# Fitting a minibinder to the sheet and helix of a HicB antitoxin

A surface rich in glycine and alanine offers a binder few side chains to grip. On this target, a type II toxin-antitoxin system HicB family antitoxin from a Tissierellia bacterium, such a patch lay between a helix bearing polar and aromatic groups and an acidic loop. The problem was to cover it while accommodating both neighbors. All structures and binding changes here were predicted by a computational model, not observed.

Target sequence: MSINYRIEVYGIETDEGREYVAHFPALKGVAGGGISQKEAIESLLENAEYHLTFMKSKGYKIPKEDLFDEPKEYSGRFSVRTTSMVHEYLSRVSAEQGISINAYINNLFHLDMGGTLMLQKAEELKSTFLTALQKRMSSGTLVMSAPYIEGQYYYKLPENKEWEGNKYA

Starting binder, 76 residues: MPKYTVVILRADGSPPEPLASVEAEDADEALRKAVAIIRREHPELLEPEPEIFIPPNRSYVFIRAKDGNTIFLMRR

Predicted complex (target, then binder):
Amino acid sequence: MSINYRIEVYGIETDEGREYVAHFPALKGVAGGGISQKEAIESLLENAEYHLTFMKSKGYKIPKEDLFDEPKEYSGRFSVRTTSMVHEYLSRVSAEQGISINAYINNLFHLDMGGTLMLQKAEELKSTFLTALQKRMSSGTLVMSAPYIEGQYYYKLPENKEWEGNKYA
Amino acid sequence: MPKYTVVILRADGSPPEPLASVEAEDADEALRKAVAIIRREHPELLEPEPEIFIPPNRSYVFIRAKDGNTIFLMRR
Repeated sequence: MSINYRIEVYGIETDEGREYVAHFPALKGVAGGGISQKEAIESLLENAEYHLTFMKSKGYKIPKEDLFDEPKEYSGRFSVRTTSMVHEYLSRVSAEQGISINAYINNLFHLDMGGTLMLQKAEELKSTFLTALQKRMSSGTLVMSAPYIEGQYYYKLPENKEWEGNKYA
Repeated sequence: MPKYTVVILRADGSPPEPLASVEAEDADEALRKAVAIIRREHPELLEPEPEIFIPPNRSYVFIRAKDGNTIFLMRR
């Protein structure tokens, strides 16, 4: 599995001395540690492989890797081919408003951009609400313990659930 | 007896911070001891039943904390 998240490594002082912690700012819930930076990174990568496999098996959304991308530069100039009917319409309505055809078209672009951003925000709020509702409707706890099977993952299940399997030794 | 360091990773990008040390025979005992300490000393950090992940090597325990924070135990 290729893991291409940015890594941050910190030295910390513990009651046992200096140690190092490595983690991915973009991939929460996992870390690695050790007495050297190398050891911390190696631990992180090992733990992350298991963590990502677990997330995929549970259907969690995997965060996008935070690779560096150079921003594209856009001049703001482009060409559109349209029909003579649309061209006549845009020329007429912009003149009626006392503005340039460019100004009128830019108003339409901004209206569309505003509507798109509003729909995106509404979807985010809906998703947040549904997640909170699902959590409340479960009435239970997500802290679960399941028997280890085939060396994959270990977690606790709600106490009113029963399961079978092999334990990790 | 194995020793586990309890560390918090804050979602705000602050440096990791050690919270405690616990001695335990295994990861399950370490988890119980660490959660008890965290609830006593940092009750704002954990939901009543936080999500737990233990990788197969069992040297680590990862605890999902509130507000995108992560608490983990690391075997020394």

## The binder's loops and first strand

Trial 1 combined the loop substitutions E51->D and P56->E, which our calculations indicated disfavored complex formation. Binder position 51 had no steady contact with either side chain. P56 had rested against target Y50 and G151, whereas the glutamate kept only Y50 and the binder shifted. Losing proline's rigidity may have mattered, but the substitutions could not be separated. The starting design remained the running best.

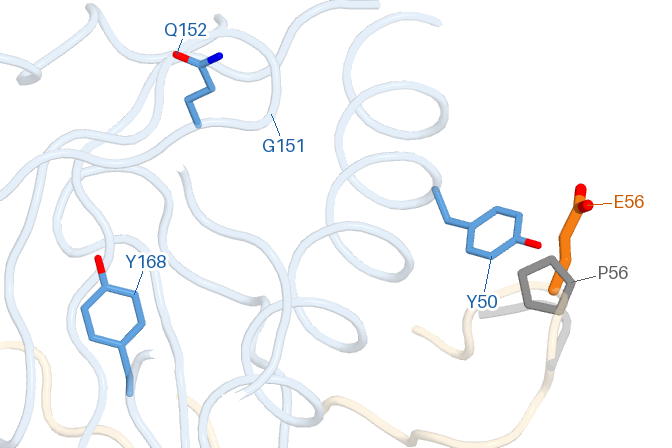
P56->E beside target Y50, G151 and Q152, with the old side chain gray, the new one orange and target residues blue. The close-ups each come from a single predicted structure, whose polar contacts are dashed; a bond that most other predictions lack is treated as absent in the text.

In trial 2, P16->R was a large step backward in predicted binding. This loop proline had nestled against target Y10 and V21. Arginine kept Y10 and formed a salt bridge with target E8, but lost V21 as the pose moved. An exposed ion pair was probably poor compensation for compact nonpolar packing.

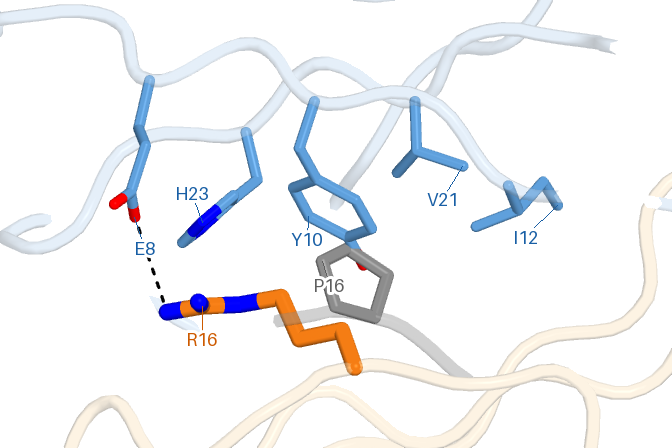
P16->R with target E8, Y10 and V21.

For trial 3, the model suggested that L9->F with F53->M lowered affinity. On the first strand, F9 added target V21 and A31 to leucine's contact with H23. In the loop, M53 kept target H51 and F54 but lost Y50 and Y153. The binder shifted, and its Y60 lost hydrogen bonds to target G33 and S43. Either substitution could have been responsible, and neither was kept.

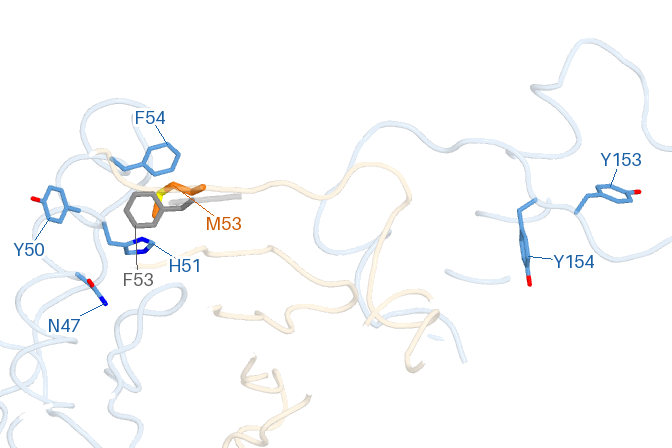
F53->M among target Y50, H51, F54 and Y153.

## The face of the binder's sheet

Trial 4 paired I54->V with F62->L, and our calculations indicated that this strongly disfavored the complex. Loop position 54 made no steady contact before or after. On the third strand, F62 had spanned target G29, V30, A31 and N47, while leucine reached only V30. The pose changed, and binder T70 lost its hydrogen bond to the G29 backbone. I suspected that this shallow surface needed a broad ring, although I54->V could have affected the binder's own structure.

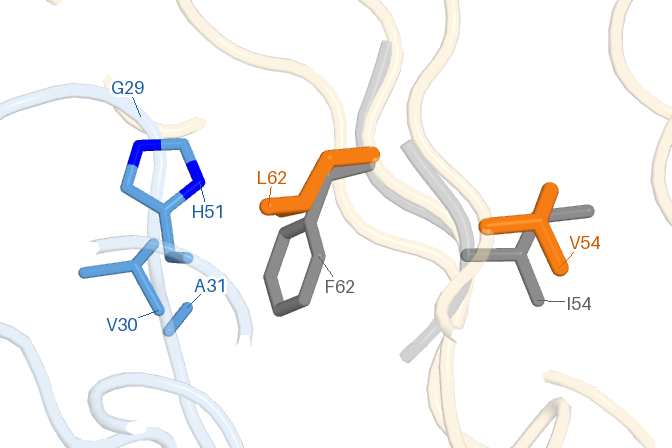
F62->L and I54->V, with the old binder overlaid on the new pose, near target G29, V30 and A31.

In trial 5, K3->E with F72->W was a major setback in predicted binding. The first-strand lysine had formed a salt bridge with target E16, so glutamate put like charges together. On the fourth strand, tryptophan added target G32 and G33 to phenylalanine's contacts with V21 and A31, but the binder moved and its Y60 left G32. Repulsion and crowding were both plausible causes.

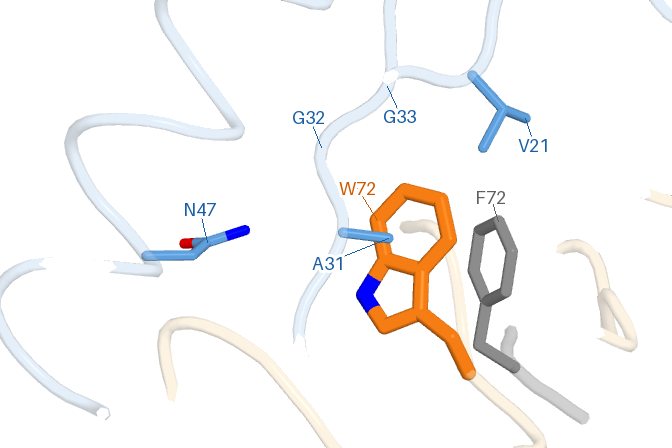
F72->W over target V21, A31, G32 and G33.

## The helix-facing loop and position 9

In trial 6, the model suggested that N57->Q raised affinity, and this variant became the running best. The loop asparagine had grazed target E46 and N47, and glutamine similarly brushed E46 and Y50. An extra methylene might have helped the amide reach along the helix, but such faint contacts did not explain the gain.

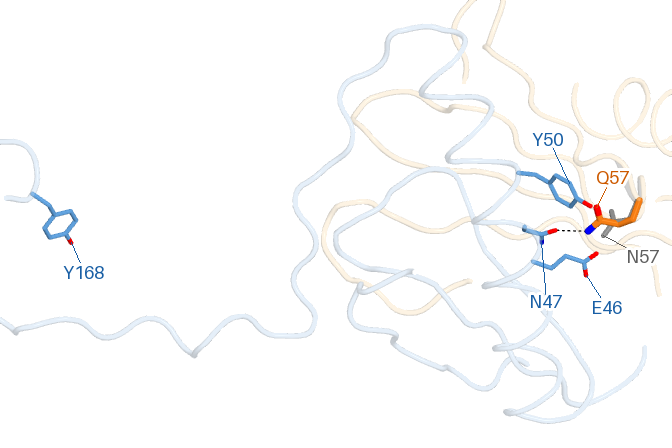
N57->Q beside target E46, N47 and Y50.

Trial 7 introduced L9->E and the reversion Q57->N, which our calculations indicated strongly disfavored association. The model could not place the binder reliably, so no new contacts could be read. This variant differed from the starting design only at position 9, which implicated the charge replacing leucine against target H23.

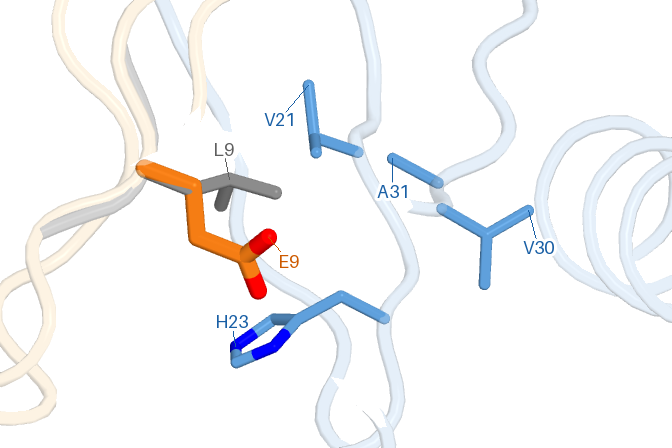
L9->E, with the variant overlaid on the earlier pose, near target V21, H23 and A31.

Trial 8 tested P56->E alone, and predicted binding fell far below that of the running best. Proline had lain against target Y50, whereas glutamate met Q152 in a shifted pose. Binder R76 also lost a salt bridge to target E16. Proline probably helped hold the loop in a shape that suited the helix.

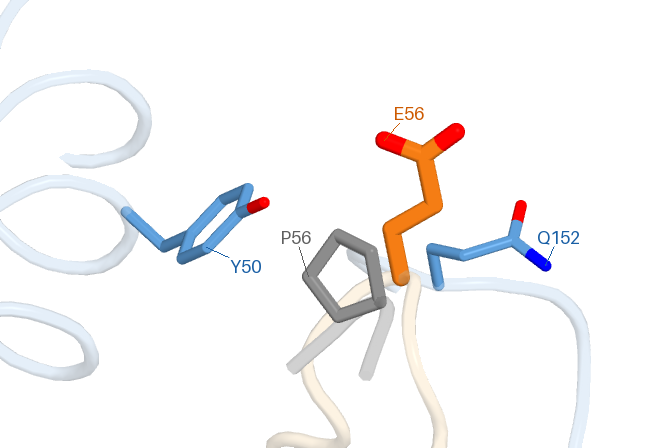
P56->E, with the old binder overlaid on the new pose, beside target Y50 and Q152.

For trial 9, the model suggested that E51->W lowered affinity. In the running best, this loop glutamate hydrogen-bonded to the target's Y60. Tryptophan instead lay against target Y155 and K156, and neighboring binder residues picked up L157 and P158. These contacts with the target's C-terminal region apparently did not repay the lost polar interaction, and E51 stayed.

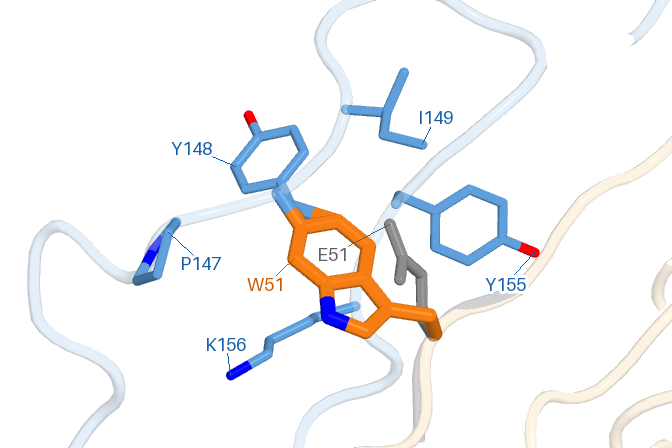
E51->W, with the old binder overlaid on the new pose, near target Y155 and K156.

## The third strand and its neighbors

Trial 10 combined F53->D with Y60->L, which our calculations indicated heavily disfavored the complex. F53 had sat against target Y50, H51 and F54, while aspartate found no steady partner. Binder Y60, on the third strand, had covered target G32, S43 and N47 and hydrogen-bonded to the G33 backbone. Leucine only skimmed A31, S43 and N47, and the binder shifted. Both lost rings may have contributed.

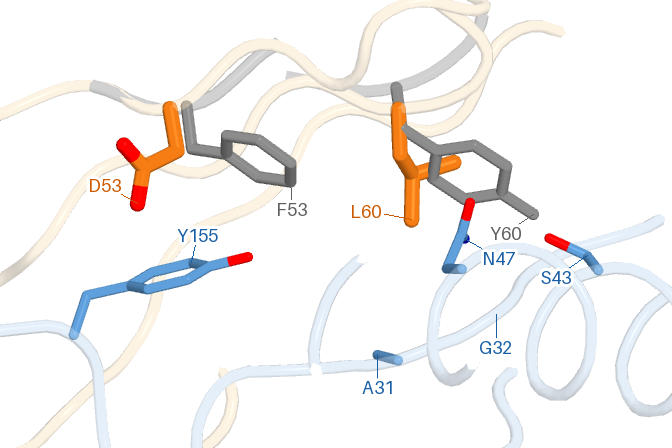
Y60->L and F53->D, with the old binder overlaid on the new pose, near target G32, S43 and N47.

In trial 11, L9->Q with F62->R was a large step backward in predicted binding. No dependable arrangement of the complex emerged. L9 had contacted target H23, and F62 had covered V30, A31 and N47. Burying polar groups at these positions would probably have been costly, though neither substitution could be blamed alone.

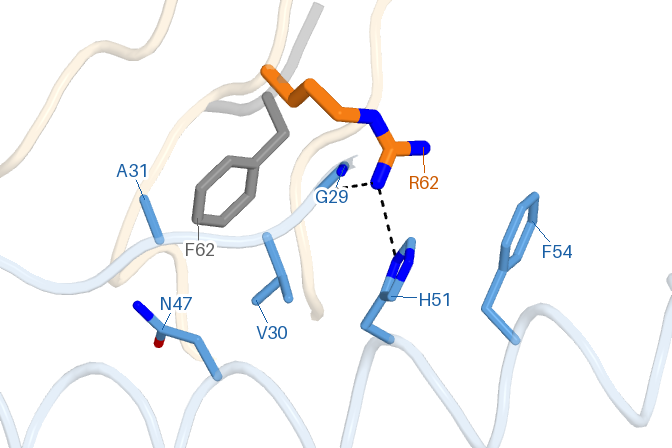
F62->R near target V30, A31 and N47.

For trial 12, the model suggested that L9->K left affinity much lower. Again the binder's placement was too uncertain to interpret. Since both charges had fared badly, leucine's nonpolar character beside target H23 seemed to matter.

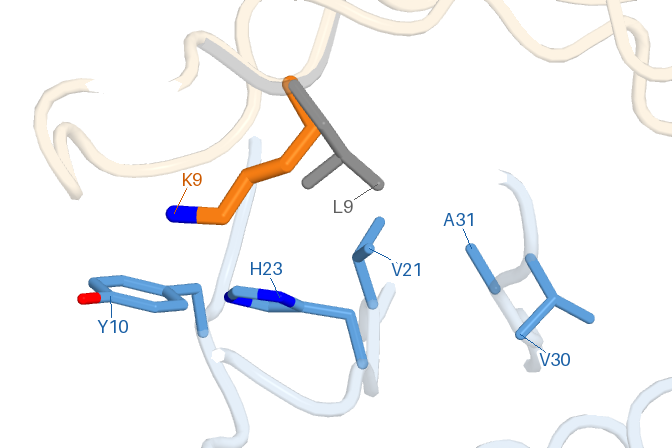
L9->K, with the variant overlaid on the earlier pose, near target V21, H23 and A31.

Trial 13 paired E49->A with Y60->F, which our calculations indicated favored complex formation, making this the running best. Loop position 49 had no steady contact before or after. Binder F60 gave up tyrosine's hydrogen bond to target G33 but lay against G32, G33, S43 and N47. Elsewhere, binder M74 gained target E19, while R76 lost its salt bridge to E16. The hydroxyl thus appeared dispensable, presumably because a flat ring could pack closely over glycines without it. The gain could not be assigned to either substitution alone.

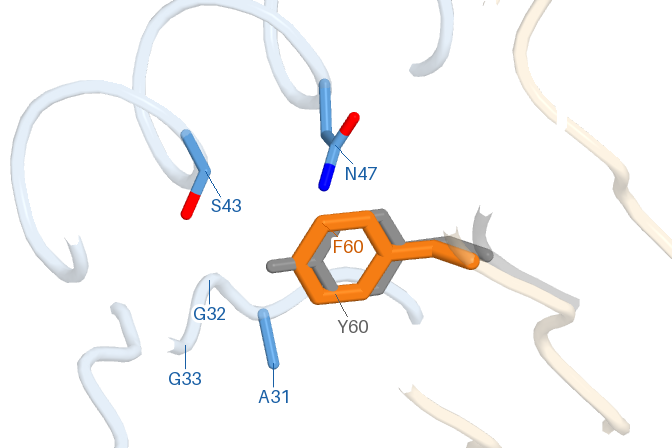
Y60->F over target G32, G33, S43 and N47.

## The flanks of the site

Trial 14 applied P56->E to the new running best, and predicted binding dropped sharply. Glutamate retained proline's contact with target Y50, and binder P55 and Q57 joined it there, yet the pose shifted. The contacts did not explain the loss, which again suggested a role for proline in loop geometry.

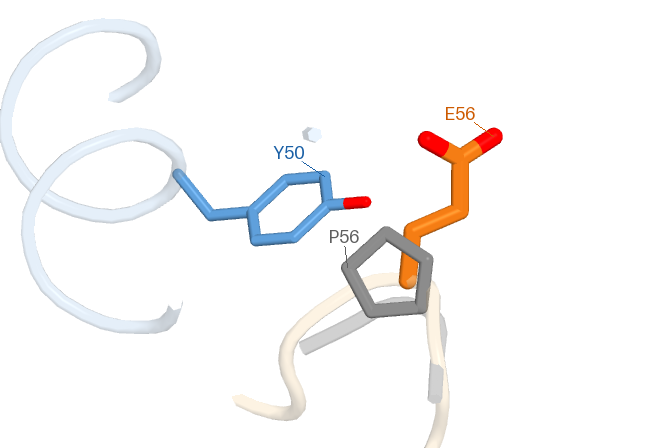
P56->E, with the old binder overlaid on the new pose, beside target Y50.

In trial 15, the model suggested that F60->L with R76->Y greatly lowered affinity. Of phenylalanine's partners, leucine kept only target G32. At the binder's C terminus, tyrosine still touched target E16 and E19 and hydrogen-bonded to T14, but lost arginine's salt bridge to E19 and hydrogen bond to the E16 backbone. The binder shifted, and Q57 lost a hydrogen bond to target E46. Poorer coverage and the missing charge could both have contributed.

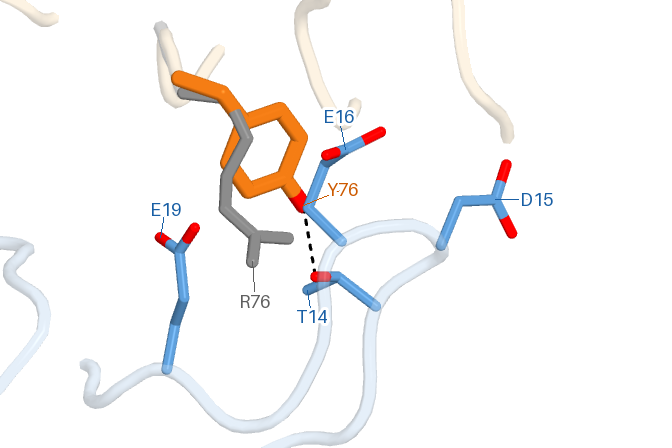
R76->Y, with the old binder overlaid on the new pose, beside target T14, E16 and E19.

## The whole interface

The best design came from trial 13 and carried E49->A, N57->Q and Y60->F. It was predicted to bind better than the starting design, with a confidently modelled interface.

Final binder: MPKYTVVILRADGSPPEPLASVEAEDADEALRKAVAIIRREHPELLEPAPEIFIPPQRSFVFIRAKDGNTIFLMRR

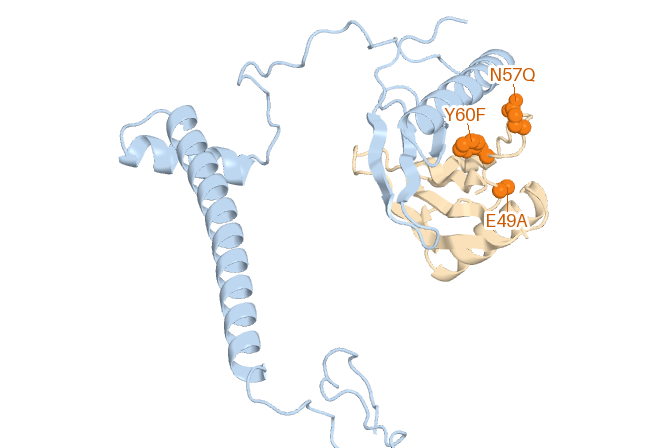
The final complex, with the target pale blue, the binder pale orange and side chains that differ from the start as orange spheres.

The predictions favored flat aromatics over the target's small residues, with binder F60 on G32 and G33, F62 on V30 and A31, and F72 on V21 and A31. They also favored nonpolar L9 against target H23 and P16 against Y10 and V21. Along the target helix they preferred binder F53 and P56 at Y50, and Q57 at E46. At the edges, binder K3 and R76 complemented target E16 and E19, and binder E51 accepted a hydrogen bond from target Y60.

The clearest things to avoid were charge at binder position 9, arginine at 16, glutamate at 56 and tryptophan at 51. Variants with leucine at 60 or 62, or without F53, K3 or R76, also fared worse in the model, though only paired substitutions tested those positions. Extra contacts alone did not reliably improve predicted binding, especially when they displaced the binder.